# Fitting a nanobody to the ribosomal silencing factor RsfS

A protein surface that mixes aromatic, aliphatic and charged side chains poses a chemical problem: a binder must displace water from the oily parts without stranding polar groups that water would otherwise satisfy. The site considered here, on the ribosomal silencing factor RsfS from Eubacterium, is such a surface.

The target sequence is: MDLISKIEMISNALEDRKGYDIKKLDVRNVSPMCDAFVIVSGSNKNQLQALCDAVEEVCSDNGIKLKEREGRAESGWILLDYSDIIVHIFSSEMREFYNLDHTWKDASIIA

The starting nanobody is: QVQLVESGGGLVQPGRSLRLSCAASGYLSNIHVAAWYRQAPGKQRELVASIFLDINRGYADSVKGRFTISRDNGKNTVYLQMNSLKPEDTAVYYCNVKTDEYWGQGTQVTVSS

This is the structural model for those sequences.
Amino acid sequence: MDLISKIEMISNALEDRKGYDIKKLDVRNVSPMCDAFVIVSGSNKNQLQALCDAVEEVCSDNGIKLKEREGRAESGWILLDYSDIIVHIFSSEMREFYNLDHTWKDASIIA
Amino acid sequence: QVQLVESGGGLVQPGRSLRLSCAASGYLSNIHVAAWYRQAPGKQRELVASIFLDINRGYADSVKGRFTISRDNGKNTVYLQMNSLKPEDTAVYYCNVKTDEYWGQGTQVTVSS
């Protein structure tokens, strides 16, 4: 599955679980680690876990293998590393703390 | 398993600097998030600084502009440079990786006249 199709699949799963402020960033110009970020916010611990579960389910159903998971809903940041895509699931507090959206000024928004 | 050992704490006068180090026994380069927390007597542990990869850094408001987190994956080490120390910074400082998964034993920082 190509990069854009994976991003849209993940984004749709996040929307279905009421994830908000979803950002899709092409980071190939600014990161050697991956091609894209998908960044989403959740309102509470249970929603962060539900967003995480939804992404893992849709990726597993499509044969997309998780390379690494970091963090927990309790910490306010869950990171899912799918090699070419890193999914960042944040509480509002942690998203503001890290300010990933702002730090990557040359990243392209993916439609 | 990853083991973390903090060092660099001590007793210093207000306005001075300390550099904390956190040496990891595992492969730090495989870890996306590292952080420093602190716990003062009678207080809950608080997030002080965190780093994503080697460039995205977050800081608590109380330390912003004074503390700098960094990492050196070649040395498997995470650092906290603490400048302009205040008595309010007195705490045990803990290194953390994989958000809340692996913790060090802590290093005491005391800022006192």

All structures and binding outcomes here are computed predictions rather than measurements. Residues are numbered sequentially along each chain, not by an antibody scheme, and CDR1, CDR2 and CDR3 are the nanobody's binding loops. Each design mutates the parent, meaning the best nanobody so far. The starting parent cannot be placed reliably on the target.

## 1. Positions 57 and 98

What happens when p.Arg57Thr + p.Lys98Glu removes a positive charge from CDR2 and reverses another in CDR3? The design is predicted to bind worse, and the parent stays. Neither has a dependable pose, so contacts cannot explain the loss.

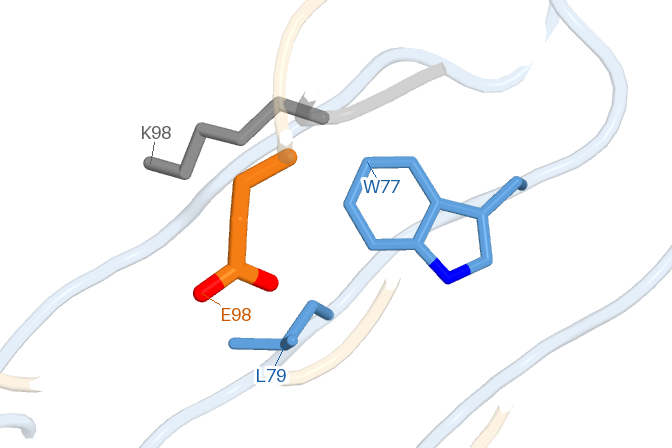
Here p.Lys98Glu appears with the old binder laid onto the new pose, the old side chain gray, the new one orange, and target Trp77 and Leu79 blue. Only one of the repeated predictions is pictured each time, with dashes for its possible hydrogen bonds; the text follows the consensus of the predictions, so the two can differ.

## 2. Position 57

How does a large aromatic ring in CDR2, p.Arg57Trp, fare? It ranks about the same and is not kept. Binder Trp57 makes a backbone hydrogen bond with target Thr103, but a plausible contact need not improve a design.

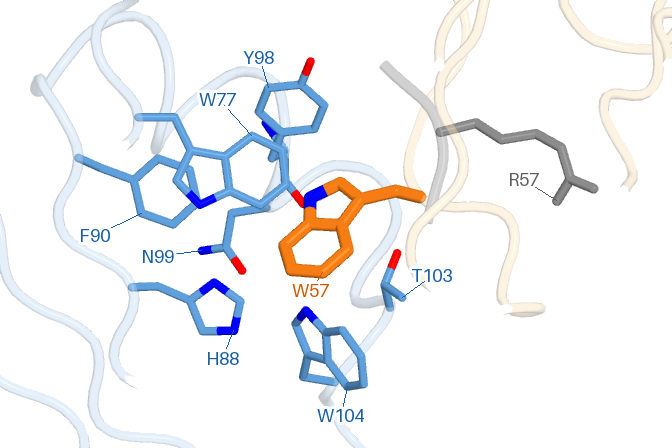
The p.Arg57Trp mutation is shown with target Tyr98, Thr103 and Trp104.

## 3. Position 59

What comes of trading a CDR2 ring for a small branched side chain, p.Tyr59Val? Predicted binding is essentially unchanged, so tyrosine stays. The valine only grazes target Phe97, probably burying little surface.

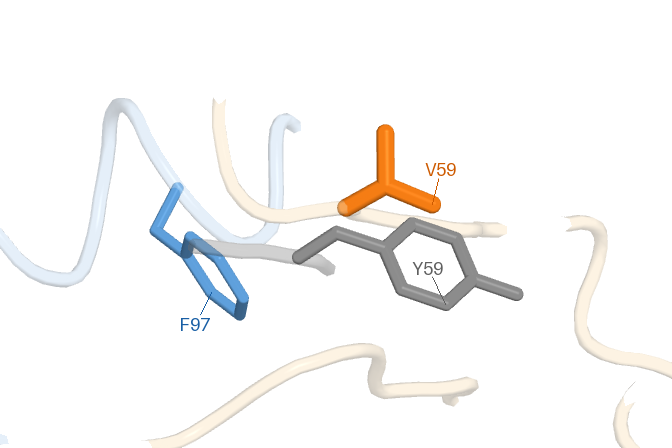
Target Phe97 is drawn with p.Tyr59Val.

## 4. Position 52

Does adding a hydroxyl in CDR2, p.Phe52Tyr, matter? The design ranks level with the parent and is set aside. Binder Tyr52 lies against target Phe37, Trp77, Leu79 and His88. This largely nonpolar patch suits a ring, but the hydroxyl brings no evident advantage.

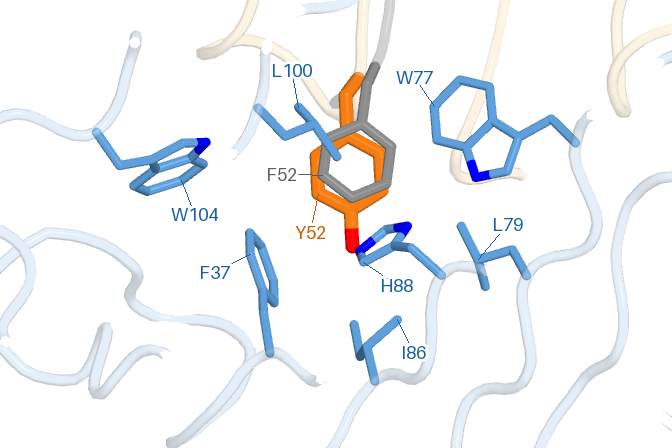
This view shows p.Phe52Tyr with target Phe37, Trp77, Leu79 and His88.

## 5. Positions 32, 53 and 59

What does p.His32Val + p.Leu53Trp + p.Tyr59Trp do, with valine in CDR1 and tryptophans in CDR2? It is expected to reduce affinity and is dropped. The pose remains uncertain despite the added hydrophobic bulk, and no single mutation can be blamed.

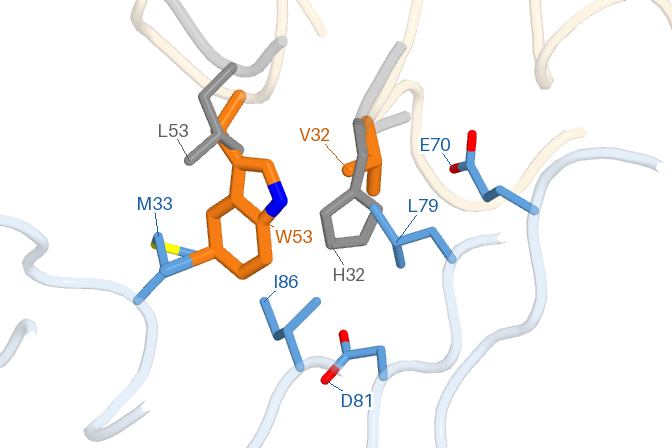
Both p.His32Val and p.Leu53Trp appear with target Met33, Glu70, Leu79 and Asp81.

## 6. Positions 58 and 98

Suppose CDR2 gains a lysine while CDR3 trades one for an acid, as in p.Gly58Lys + p.Lys98Glu? Predicted binding is weaker, and the parent stands. No trustworthy contacts explain why, although Glu98 is common to this loss and that of design 1.

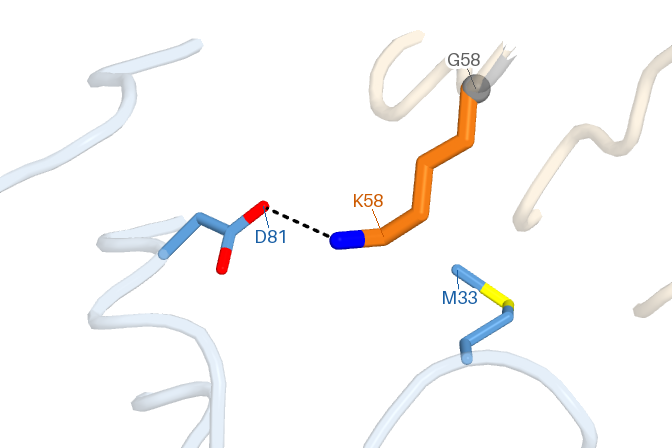
With the old binder laid onto the new pose, p.Gly58Lys is shown with target Met33 and Asp81.

## 7. Positions 52 and 58

How does the CDR2 pair p.Phe52Tyr + p.Gly58Lys compare? It ranks much like the parent, still lacks a reliable placement, and is not adopted. Lys58 is tolerated here, which casts further suspicion on Glu98 in design 6.

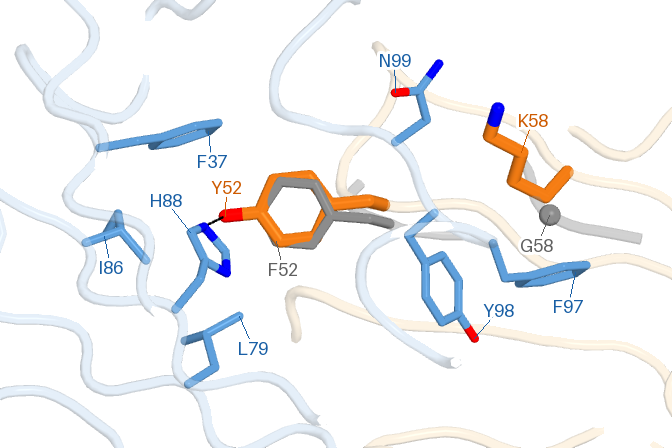
The pair p.Phe52Tyr + p.Gly58Lys is drawn with target Phe37, His88, Phe97 and Tyr98.

## 8. Position 59

What about a flexible nonpolar side chain in CDR2, p.Tyr59Met? Expected affinity stays about the same, and tyrosine is retained. The pose is unresolved, and neither valine nor methionine reveals a preference at this position.

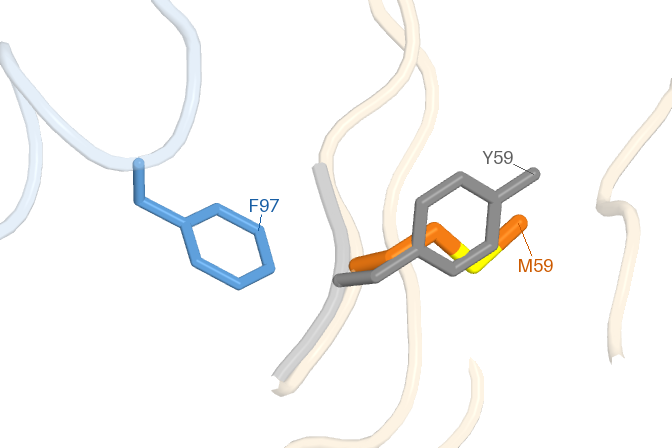
The p.Tyr59Met mutation appears with target Phe97.

## 9. Position 50

What follows when p.Ser50Leu replaces a small polar CDR2 residue with a branched hydrocarbon? The design is predicted to bind better and becomes the parent. Where the serine version has no credible pose, binder Leu50 now nestles against target Trp77, Phe97 and Tyr98. Shielding these aromatic surfaces from water probably anchors the nanobody.

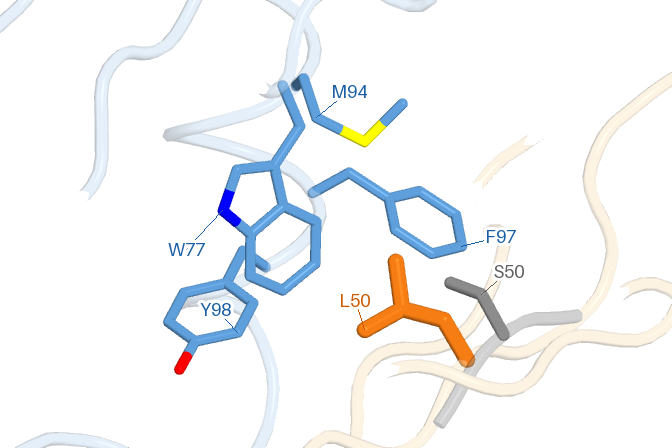
Target Trp77, Met94, Phe97 and Tyr98 are shown with p.Ser50Leu.

## 10. Positions 50, 57 and 99

Where does p.Leu50Ser + p.Arg57Thr + p.Thr99Pro, spanning CDR2 and CDR3, rank? It ranks worse, loses its defined pose and is discarded. In the parent, Arg57 only brushes target Tyr98 and Asp101, whereas Thr99 touches target Gly71 and Trp77 and hydrogen-bonds to Ser75. Losing the leucine may be enough, but proline also removes a hydroxyl and constrains the loop.

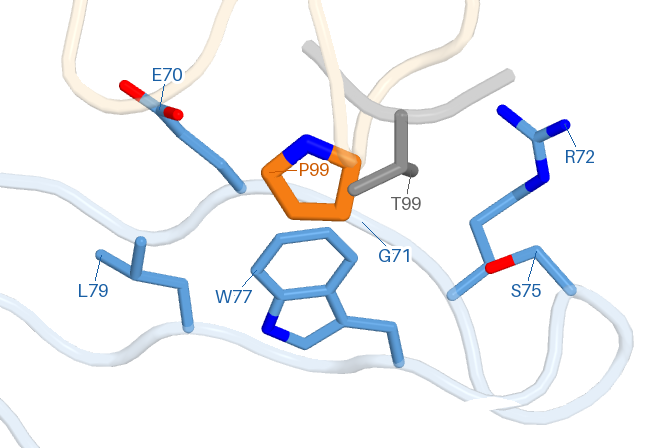
This close-up shows p.Thr99Pro with target Gly71, Arg72, Ser75 and Trp77.

## 11. Positions 33 and 100

What if p.Val33Trp + p.Asp100Ser enlarges a CDR1 residue and neutralizes one in CDR3? Predicted binding weakens, the placement becomes doubtful, and the parent remains. Its Val33 rests on target Trp77 and makes a backbone hydrogen bond with Glu70, while its Asp100 forms a salt bridge with target Arg72 and touches Ser75. Crowding by tryptophan or loss of the charge pair could be responsible.

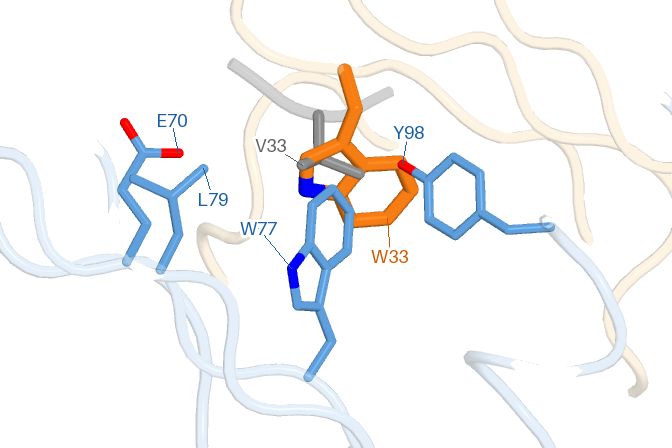
The p.Val33Trp mutation is drawn with target Glu70, Trp77, Leu79 and Tyr98.

## 12. Position 50

How does an acid of roughly leucine's shape, p.Leu50Asp, perform in CDR2? It is expected to reduce affinity, so leucine stays. The packing against target Trp77, Phe97 and Tyr98 gives way to an uncertain pose, probably because burying a carboxylate among aromatic rings is costly.

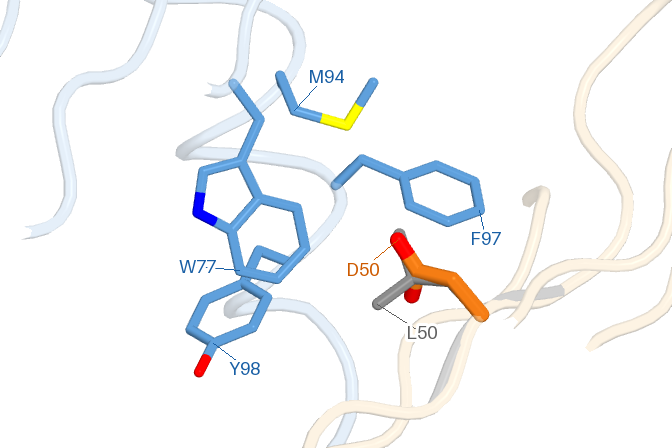
The p.Leu50Asp variant is laid onto the earlier design's pose, with target Trp77, Met94, Phe97 and Tyr98.

## 13. Positions 55 and 98

What results from p.Ile55Gly + p.Lys98Glu, which removes a CDR2 side chain and reverses a CDR3 charge? The design ranks far worse, has no convincing pose and is rejected. The parent's Ile55 contacts target Val30, and its Lys98 forms a salt bridge with target Glu68 while lying against Glu70. Repulsion between acids would fit every loss involving Glu98, though that mutation is not isolated.

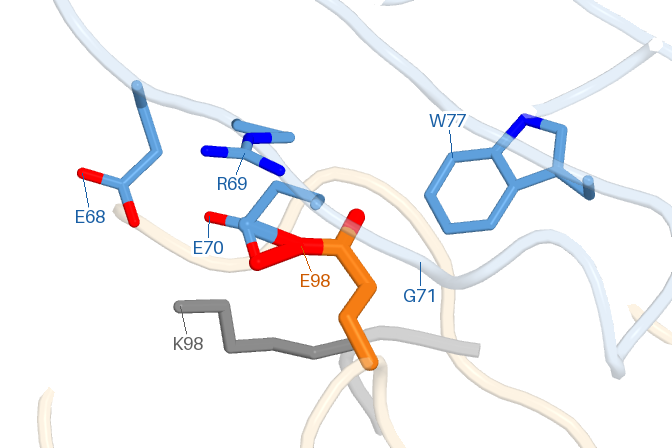
Target Glu68, Arg69, Glu70 and Gly71 appear with p.Lys98Glu.

## 14. Positions 32, 99 and 100

How does p.His32Tyr + p.Thr99Asn + p.Asp100Ser, in CDR1 and CDR3, turn out? It is expected to enhance affinity, and all three mutations enter the parent. Like histidine, binder Tyr32 lies across target Glu68, Glu70, Leu79 and Asp81. It keeps the hydrogen bond to Asp81 and the backbone bond to Glu70, but loses histidine's other bond to Glu70. Binder Asn99 touches target Gly71 and Ser75, without threonine's hydrogen bond or Trp77 contact, and Ser100 gives up the salt bridge to target Arg72.

Elsewhere, binder Ile55 reaches target Trp104, and binder Lys98 gains a salt bridge to target Glu70 and a backbone-to-backbone hydrogen bond with Gly71. These gains may outweigh the local losses, but the credit belongs to the combination.

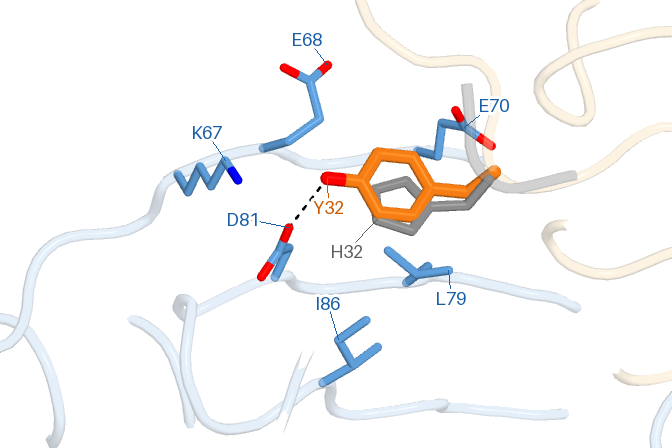
The p.His32Tyr mutation is shown with target Glu68, Glu70, Leu79 and Asp81.

## 15. Position 50

In this new setting, what does restoring serine to CDR2, p.Leu50Ser, do? The design is predicted to bind worse, and leucine is retained. Serine touches and hydrogen-bonds to target Tyr98 but no longer reaches Trp77 or Phe97. Target Tyr98 gains contact with binder Val33 while losing its packing with Phe52 and Asn56, and binder Lys98 loses its salt bridge to target Glu70. The new hydrogen bond apparently cannot repay these losses.

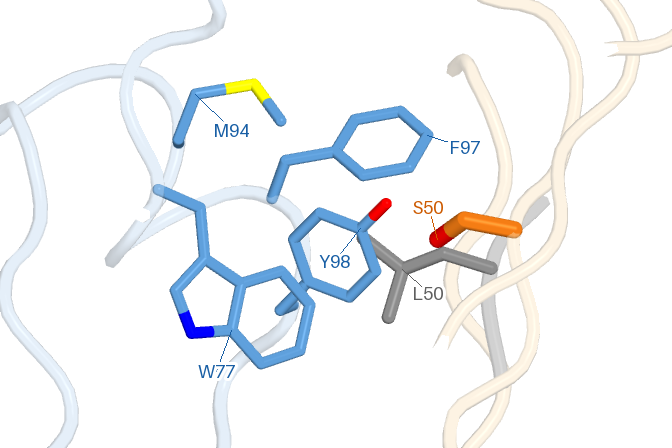
This view shows p.Leu50Ser with target Trp77, Met94, Phe97 and Tyr98.

## 16. Position 50

How does an aromatic ring at the same spot, p.Leu50Phe, compare? Predicted binding is weaker, so the parent holds. Phenylalanine meets target Phe97 and Tyr98 but misses Trp77. Framework residue Leu47 of the binder parts from target Met94, and binder Phe52 and Asn56 stop packing against target Tyr98. Shape seems to matter alongside hydrophobicity.

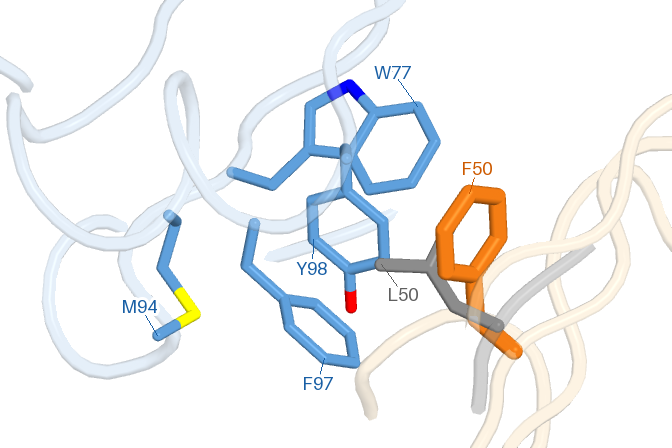
Target Trp77, Met94, Phe97 and Tyr98 are drawn with p.Leu50Phe.

## 17. Positions 32, 50 and 58

What is the effect of p.Tyr32His + p.Leu50Ser + p.Gly58Asn across CDR1 and CDR2? Predicted binding is far weaker, and none is kept. Binder His32 hydrogen-bonds to target Glu70 and Asp81 but lacks tyrosine's contact with Glu68. Binder Ser50 scarcely reaches target Tyr98, and Asn58, like glycine, only skims the surface. Binder Leu47, Phe52 and Asn56 lose the same packing as in design 16. The drop exceeds that for serine alone, suggesting an added cost from one or both companions.

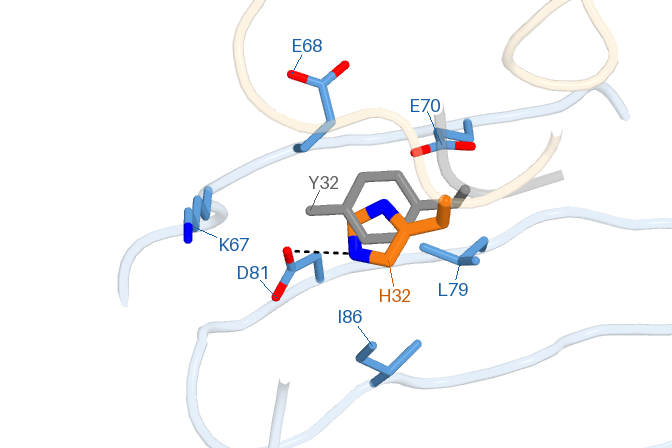
The p.Tyr32His mutation appears with target Glu68, Glu70, Leu79 and Asp81.

## 18. Positions 29, 30 and 50

What happens with p.Ser29Phe + p.Asn30Lys + p.Leu50Glu, adding a ring and a base to CDR1 and an acid to CDR2? The design ranks far worse, cannot be placed with confidence and is dropped. The parent's Ser29 has no persistent contact, and its Asn30 only brushes target Glu70. The likeliest cause, by analogy with aspartate, is a charge facing target Trp77, Phe97 and Tyr98.

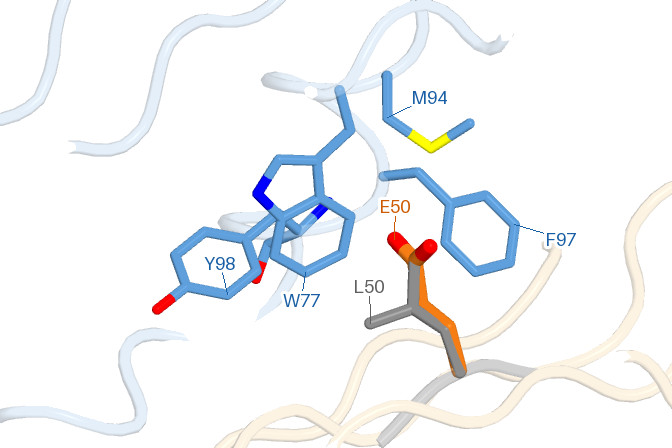
Laid onto the earlier design's pose, the variant with p.Leu50Glu is shown with target Trp77, Phe97 and Tyr98.

## 19. Positions 30 and 34

How does the CDR1 pair p.Asn30Lys + p.Ala34Ser fare? It is predicted to bind better and is carried forward. Binder position 30 exchanges a glancing touch on target Glu70 for packing against Met33, perhaps through lysine's long hydrocarbon stem. Position 34 makes no lasting target contact before or after, but an indirect contribution cannot be excluded.

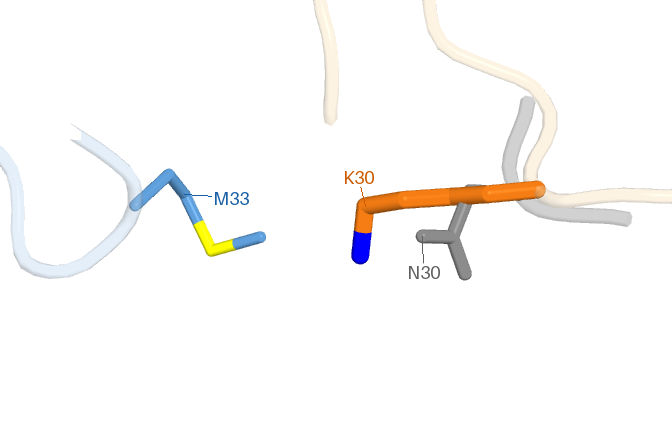
Target Met33 is shown with p.Asn30Lys.

## What the predictions favor

Design 19 is the best overall, carrying p.Asn30Lys + p.His32Tyr + p.Ala34Ser + p.Ser50Leu + p.Thr99Asn + p.Asp100Ser. It ranks far better than the start, and its modelled interface is moderately confident.

Its sequence is: QVQLVESGGGLVQPGRSLRLSCAASGYLSKIYVSAWYRQAPGKQRELVALIFLDINRGYADSVKGRFTISRDNGKNTVYLQMNSLKPEDTAVYYCNVKNSEYWGQGTQVTVSS

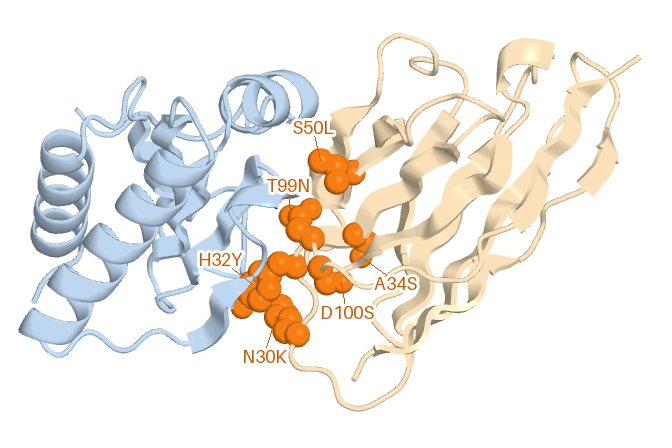
The final complex shows the target in pale blue and the binder in pale orange, with side chains that differ from the start as orange spheres.

The predictions most clearly favor leucine at binder position 50, against target Trp77, Phe97 and Tyr98. Around it, binder Leu47, Phe52, Leu53 and Ile55 extend the nonpolar contact, with the Phe52 ring against target Phe37, Trp77, Leu79, His88, Tyr98 and Trp104. Binder Asn56 adds a backbone hydrogen bond to target Tyr98.

The target's acidic stretch appears to suit a positive charge and hydrogen-bond donors. Binder Lys98 pairs with target Glu68 and Glu70, binder Tyr32 bonds to target Asp81, and binder Ser29 to target Glu68. Compact Val33 on the binder makes a backbone bond with target Glu70. The mutations at positions 30, 32, 34, 99 and 100 are supported only in their combinations.

At binder position 50, the predictions argue against serine, an acid or the bulkier phenylalanine. Less directly, since these changes come with others, they also argue against glutamate at 98 and tryptophan at 33.